# Reading a nanobody interface on a bacterial DUF190 protein

An aspartate projecting from a helix marks this site on a bacterial DUF190 domain-containing protein. Around it lie a leucine and a lysine from the same helix, an acidic loop, and hydrophobic strand residues.

Target sequence: MQRYLGIRKELKIYISNEDTVDGKPLFEALLTLAKEKGIAGATVLKAVAGMGAHSEIHSFNVWVLKQKVPLIITMIDTEENIKVFLDAAGDMIEEGLVTISDTEVLHYHHPKFGKA

Starting nanobody (VHH) sequence: QVQLVESGGGLVQPGGSLRLSCAASGFTLGGDFRITMGWFRQAPGQGLEAVAAINTYTGGTYYADSVKGRFTISRDNSKNTLYLQMNSLRAEDTAVYYCAAGRRRPSLDPSDYAYWGQGTLVTVSS

Computed backbone of the complex, before any changes:
Amino acid sequence: MQRYLGIRKELKIYISNEDTVDGKPLFEALLTLAKEKGIAGATVLKAVAGMGAHSEIHSFNVWVLKQKVPLIITMIDTEENIKVFLDAAGDMIEEGLVTISDTEVLHYHHPKFGKA
Amino acid sequence: QVQLVESGGGLVQPGGSLRLSCAASGFTLGGDFRITMGWFRQAPGQGLEAVAAINTYTGGTYYADSVKGRFTISRDNSKNTLYLQMNSLRAEDTAVYYCAAGRRRPSLDPSDYAYWGQGTLVTVSS
Repeated sequence: MQRYLGIRKELKIYISNEDTVDGKPLFEALLTLAKEKGIAGATVLKAVAGMGAHSEIHSFNVWVLKQKVPLIITMIDTEENIKVFLDAAGDMIEEGLVTISDTEVLHYHHPKFGKA
Repeated sequence: QVQLVESGGGLVQPGGSLRLSCAASGFTLGGDFRITMGWFRQAPGQGLEAVAAINTYTGGTYYADSVKGRFTISRDNSKNTLYLQMNSLRAEDTAVYYCAAGRRRPSLDPSDYAYWGQGTLVTVSS
């Protein structure tokens, strides 16, 4: 409980749904790594559009089965736990943006950490 | 332009200590979590051997078994400098020591490093 309240670090990883590591989707590998390193939780957000480093606009189009869509993986934990994750994740993220910021957690309750 | 310049090598007796430095330019230590730096060494007539590696942002470290407990890798991001503290030196530690930068997590595989210094000689003999 106390691990998750107060000032924490918010990590955001901006990648593409088409990015891979060892032939598997990068976002899945990053979620698996976050679980292995004991990160409290991680969320993948699908962006409707975004602009990359080459000024190329990528947007979601419901008419296309295979499309490049920006993803944001977000996680909130202590600085120590985020650094453990980043140390393990370093060579998995070849392209993309990774940011860290302070955030204040005012409430956290999840059935996984409490009584179901 | 990335440059790595090692210093601090020299002659030392067995059981002695040395501290190696690697001044980095062309990139900032600790600014990008993907920057890994390491120390490698090559004895005369031998292949390149990994010594230690560090993630310059997280501070995570990795050591070859042959140097664990004797050598300490560290960095000072404000001076843009990597260090190797070598204690309890043995004759088999005699080598040219190279600073390297590259991969995003500590790695003992030299092919994971894109930038290399020129090396500094460490000789351990009585």

All structures and outcomes here come from computational predictions, not measurements. Numbering runs sequentially along each chain and follows no antibody scheme.

At the start, the binder's Phe33 in CDR1 rests against target Leu86, Gly90 and Val98. In CDR2, Tyr57 and Thr58 meet the target's helix, while Arg104 and Arg105 in CDR3 reach target Asp91. Each candidate is built from, and compared with, the best design so far, called the reference.

## CDR2 and CDR1 along the helix

With N55R/G60L, the modelled interface improves. Binder Asn55 and Gly60 only graze target Asp87, whereas Arg55 and Leu60 both pack against it, and the arginine adds a salt bridge. Longer side chains plausibly fill space and complement the acid, though their shares cannot be separated here. Both changes enter the reference.

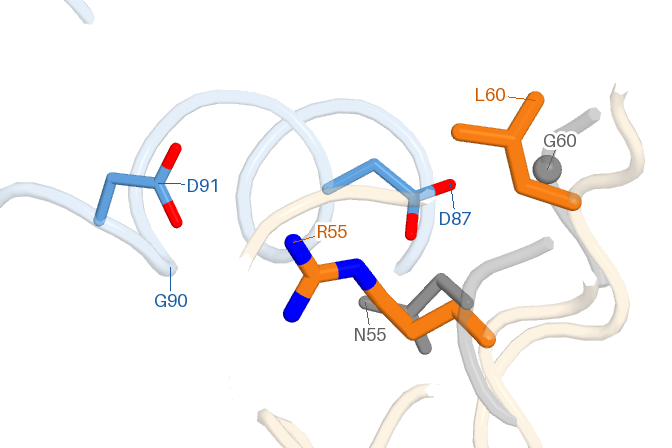
N55R/G60L is shown with old side chains in gray, new ones in orange, and target Asp87, Gly90 and Asp91 in blue. Here and below, any dashes link polar atoms that lie close in one sampled model; the text counts only contacts that most of the models share.

F33S/R34Y is predicted to bind far more weakly. In the reference, binder Phe33 covers target Leu86 and Val98, and binder Arg34 hydrogen-bonds to the backbone of target Ile93. The candidate cannot be placed reliably, so blaming the loss of either contact is an inference. It is set aside.

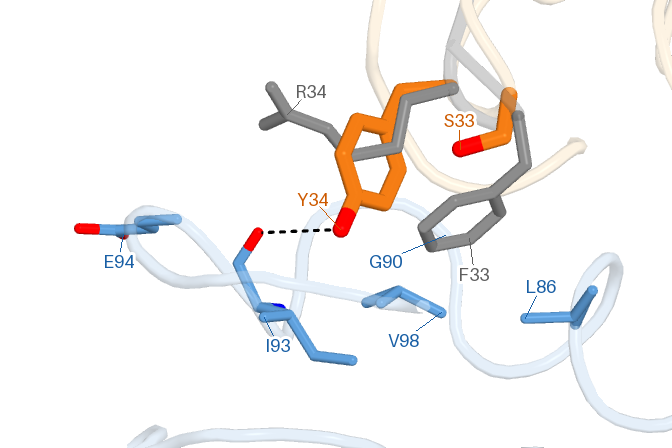
F33S/R34Y is shown beside target Leu86, Gly90, Ile93, Glu94 and Val98.

F33Y/R105M is predicted to stabilize the complex. Binder Tyr33 keeps the packing against target Leu86 and Val98 and adds a hydrogen bond to the Gly90 backbone, suiting a spot where hydrophobic side chains border polar main chain. At binder position 105, methionine gives up arginine's salt bridge with target Asp91, retains a backbone hydrogen bond to it, and leans against Asp87. Either change could account for the gain, and both are carried forward.

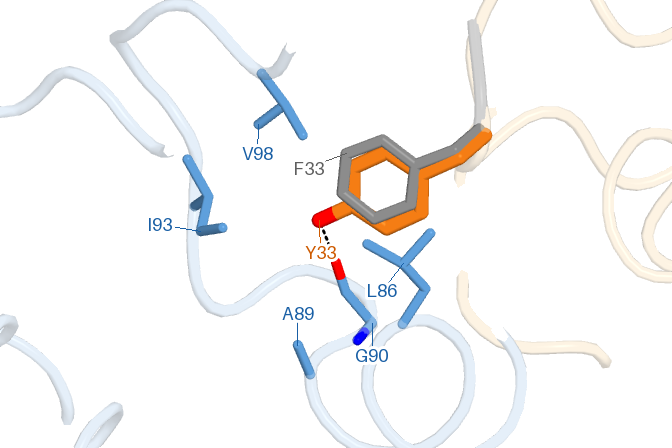
F33Y is shown among target Leu86, Ala89, Gly90, Ile93 and Val98.

## Around the target's Asp87

Under R55N/L60G, the modelled interface deteriorates sharply. The binder loses Arg55's salt bridge and Leu60's packing at target Asp87, which the restored residues scarcely reach. The backbone hydrogen bond from binder Met105 to target Asp91 also disappears. The reference keeps its arginine and leucine.

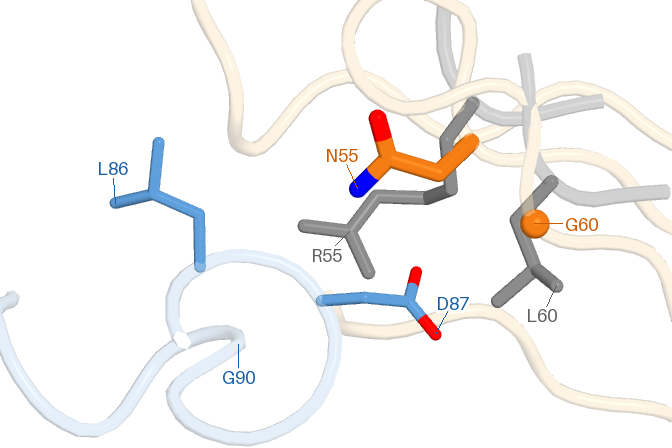
R55N/L60G is shown near target Leu86, Asp87 and Gly90.

R55N/L60K is predicted to bind more weakly and is not kept. The salt bridge to target Asp87 is again missing, but binder Lys60 lies against that residue as leucine does. The setback is milder than with glycine, suggesting that a substantial side chain at position 60 helps through packing or, for lysine, charge.

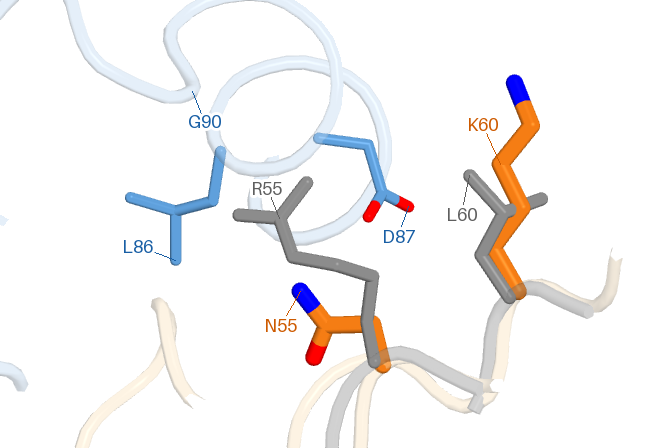
R55N/L60K is shown near target Leu86, Asp87 and Gly90.

## The hydrophobic patch and its borders

Y57D/R104Y is predicted to destabilize the complex greatly. Before the changes, binder Tyr57 rests on target Leu86 and binder Arg104 brushes target Asp91. Afterwards, no dependable binding arrangement emerges. Adding an acid while removing a base probably suits this acidic site poorly, and aspartate is a poor cover for leucine. The reference stands.

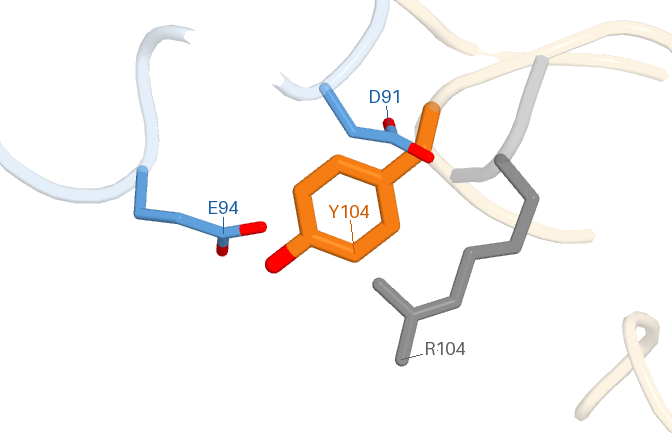
R104Y is overlaid on the earlier design's pose, with target Asp91 and Glu94.

With Y33A/M105L, predicted binding is much weaker, and neither change is kept. The candidate's placement is uncertain, but alanine is presumably too short to replace binder Tyr33 against target Leu86, Val98 and Gly90. Branched leucine may also fit beside target Asp87 less well than flexible methionine.

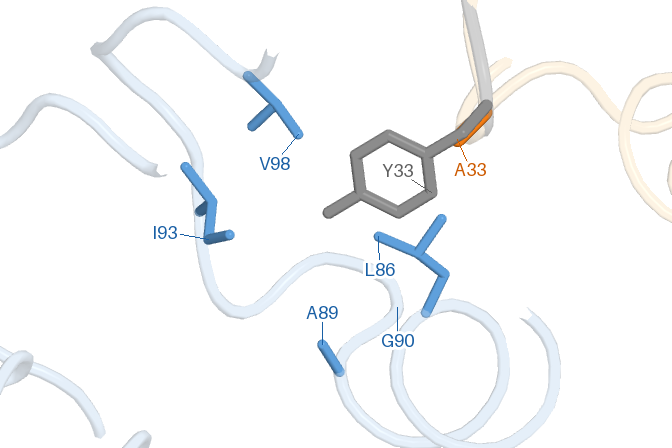
Y33A is overlaid on the earlier design's pose, with target Leu86, Gly90 and Val98 among the residues drawn.

T58Y/M105N makes the modelled interface deteriorate markedly and is dropped. Binder Thr58 normally fits against target Lys83 and Asp87, hydrogen-bonding to the latter. Tyrosine may crowd that space, while asparagine lacks the nonpolar reach of binder Met105. Without a trustworthy pose, both explanations remain tentative.

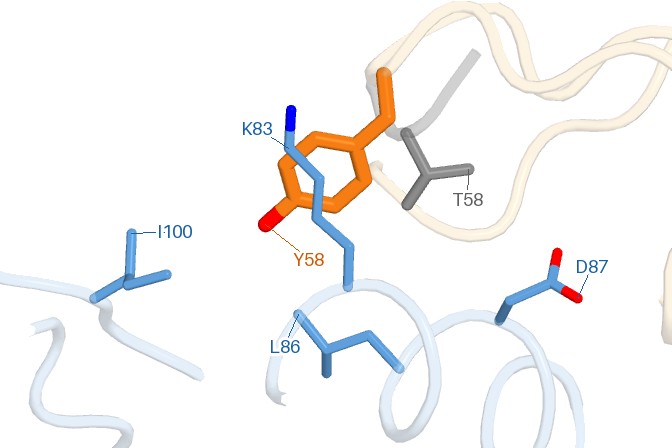
T58Y is shown with target Lys83, Leu86, Asp87 and Ile100.

Y33I/L60H is predicted to bind far more weakly. Binder Ile33 still touches target Leu86 and Val98, and binder His60 still meets target Asp87, but the hydrogen bond to target Gly90 is gone. Binder Arg75 also comes close to the like-charged target Lys83. These costs may outweigh a new salt bridge between binder Arg55 and target Asp91. The reference is unchanged.

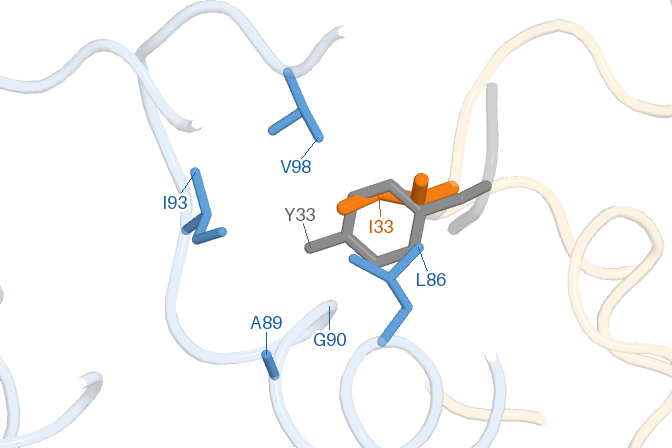
Y33I is shown among target Leu86, Ala89, Gly90, Ile93 and Val98.

For Y33Q/R34G, the prediction is a strongly destabilized complex, so the candidate is discarded. The binder loses both the ring that covers target Leu86 and Val98 and the arginine that bonds to the target's Ile93 backbone. Glycine might also loosen CDR1, although the model is too uncertain to show new contacts.

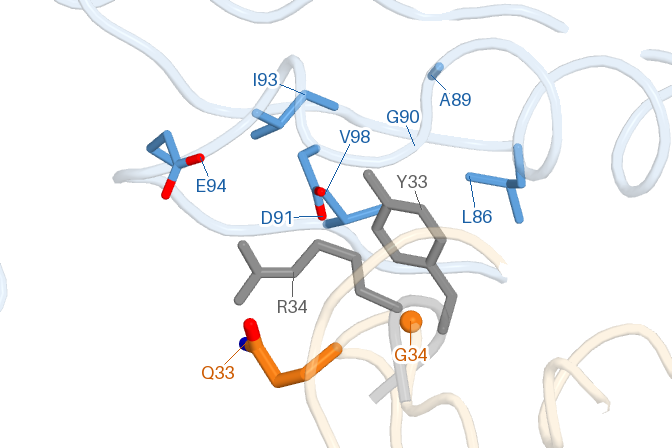
Y33Q/R34G is overlaid on the earlier design's pose, near target Leu86, Gly90, Ile93, Glu94 and Val98.

## CDR3 and its partners near the acidic loop

R103F/S107G leaves the modelled interface about as good as before and is not adopted. Binder Arg103 only skims target Asp91, and Phe103, Ser107 and Gly107 make no lasting target contact. Elsewhere, binder Arg55 loses its salt bridge and Met105 its backbone hydrogen bond. The contacts do not explain why this costs so little.

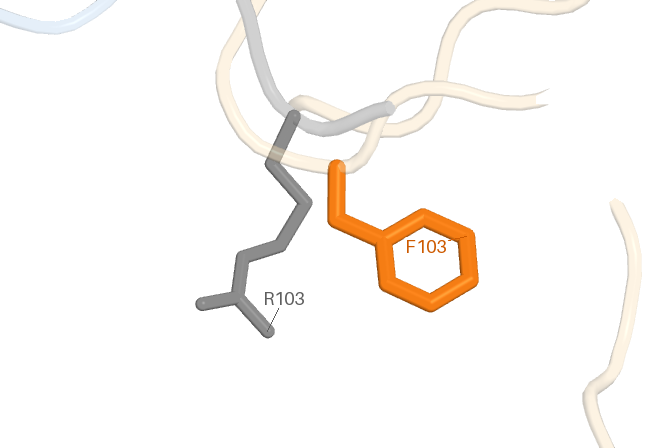
R103F is shown with no target residue close enough to draw.

G102S/P106R is predicted to bind more tightly. Binder Pro106 has no stable contact with the target, whereas Arg106 forms a salt bridge with target Asp91. Binder Met105 also gains packing against target Leu86. The charge pairing is a likely contributor, but replacing glycine and proline could also reshape CDR3, even though position 102 makes no steady contact in either form. This candidate becomes the reference.

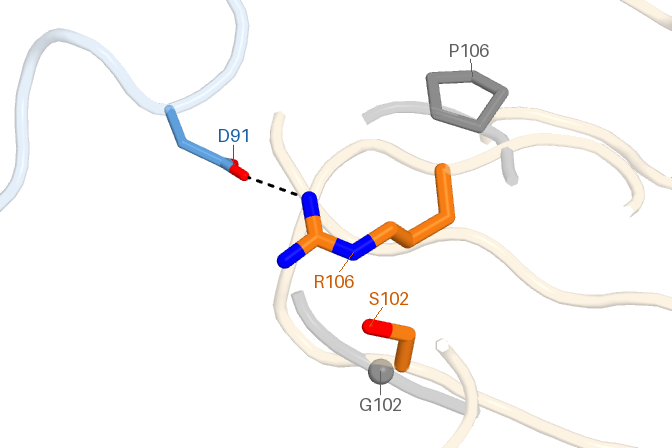
G102S/P106R is shown with target Asp91.

With Y33F/R106Y, the modelled interface deteriorates. Binder Phe33 keeps the hydrophobic packing but lacks the hydrogen bond to target Gly90, and binder Tyr106 hardly reaches target Asp91. Binder Arg104 also loses its salt bridge with target Glu94, and Met105 its contact with target Leu86. A weaker polar grip on the loop is a reasonable explanation. The reference retains Tyr33 and Arg106.

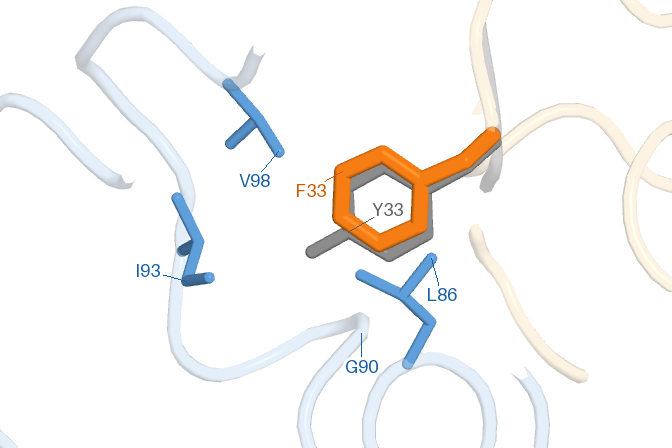
Y33F is shown beside target Leu86, Gly90, Ile93 and Val98.

L60K/S111R has essentially no effect on predicted binding, and the reference stays. Binder Lys60 packs against target Asp87 as Leu60 does, while binder position 111 makes no persistent contact before or after. This tolerance suggests that R55N accounts for most of the loss in R55N/L60K.

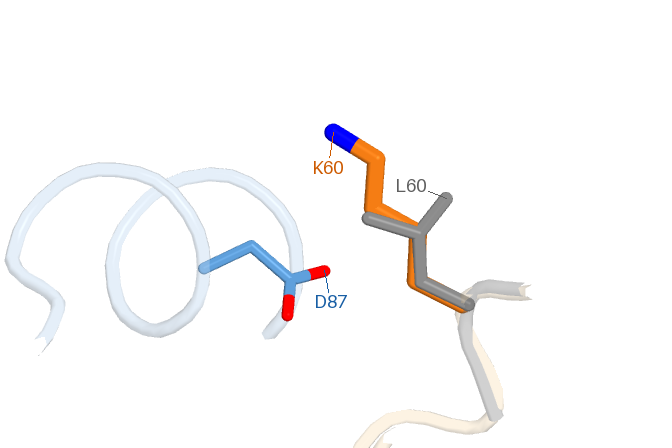
L60K is shown against target Asp87.

Y57R/M105I is predicted to destabilize the complex severely and is not kept. Binder Arg57 abandons tyrosine's contact with target Leu86 and merely grazes Ile100. Binder Ile105 sits against target Gly90 and Asp91 but lacks methionine's contacts with Leu86 and Asp87. Binder Tyr33 also slips off target Val98, so poorer hydrophobic coverage is the likely cause.

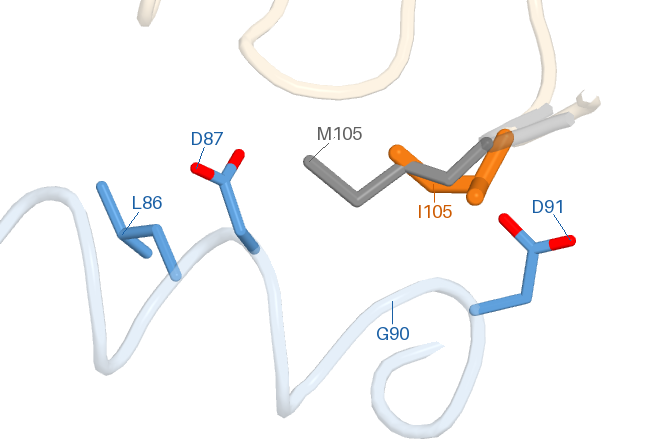
M105I is shown with target Leu86, Asp87, Gly90 and Asp91.

## The interface as a whole

The best design carries F33Y/N55R/G60L/G102S/R105M/P106R. It is predicted to bind far more tightly than the starting nanobody, with moderate confidence in the modelled interface.

Final sequence: QVQLVESGGGLVQPGGSLRLSCAASGFTLGGDYRITMGWFRQAPGQGLEAVAAIRTYTGLTYYADSVKGRFTISRDNSKNTLYLQMNSLRAEDTAVYYCAASRRMRSLDPSDYAYWGQGTLVTVSS

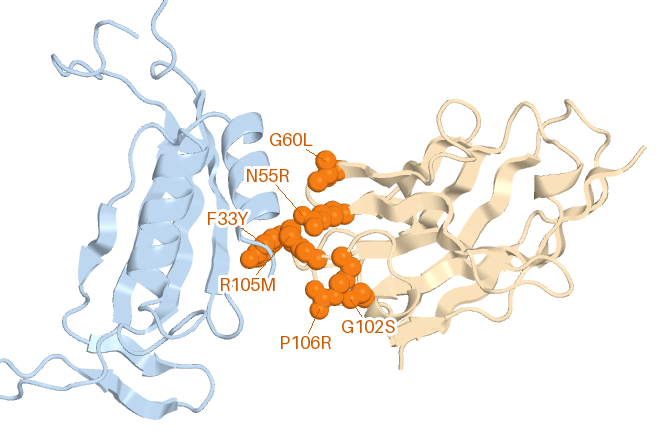
The final complex is shown with the target in pale blue, the binder in pale orange, and side chains that differ from the start as orange spheres.

The predictions favor a binder that covers target Leu86 and Val98 while offering positive charge to the nearby acids. Because the changes come in pairs, most single-position preferences are inferred. For coverage, they point to an aromatic ring at binder position 33, preferably tyrosine to bond with the target's Gly90 backbone, supported by binder Tyr57 and a flexible Met105.

Around target Asp87, they favor the binder's Arg55, a compact hydrogen-bonding Thr58, and leucine or lysine at position 60. Along the loop, binder Arg104 and Arg106 pair with target Asp91, Arg104 also reaches target Glu94, and binder Arg34 holds the target's Ile93 backbone.

On the binder, the predictions argue against a nonaromatic residue at 33, glycine at 60, a charged residue at 57, a bulky ring at 58, a branched or short polar side chain at 105, and removing the arginines at 34, 55, 104 and 106.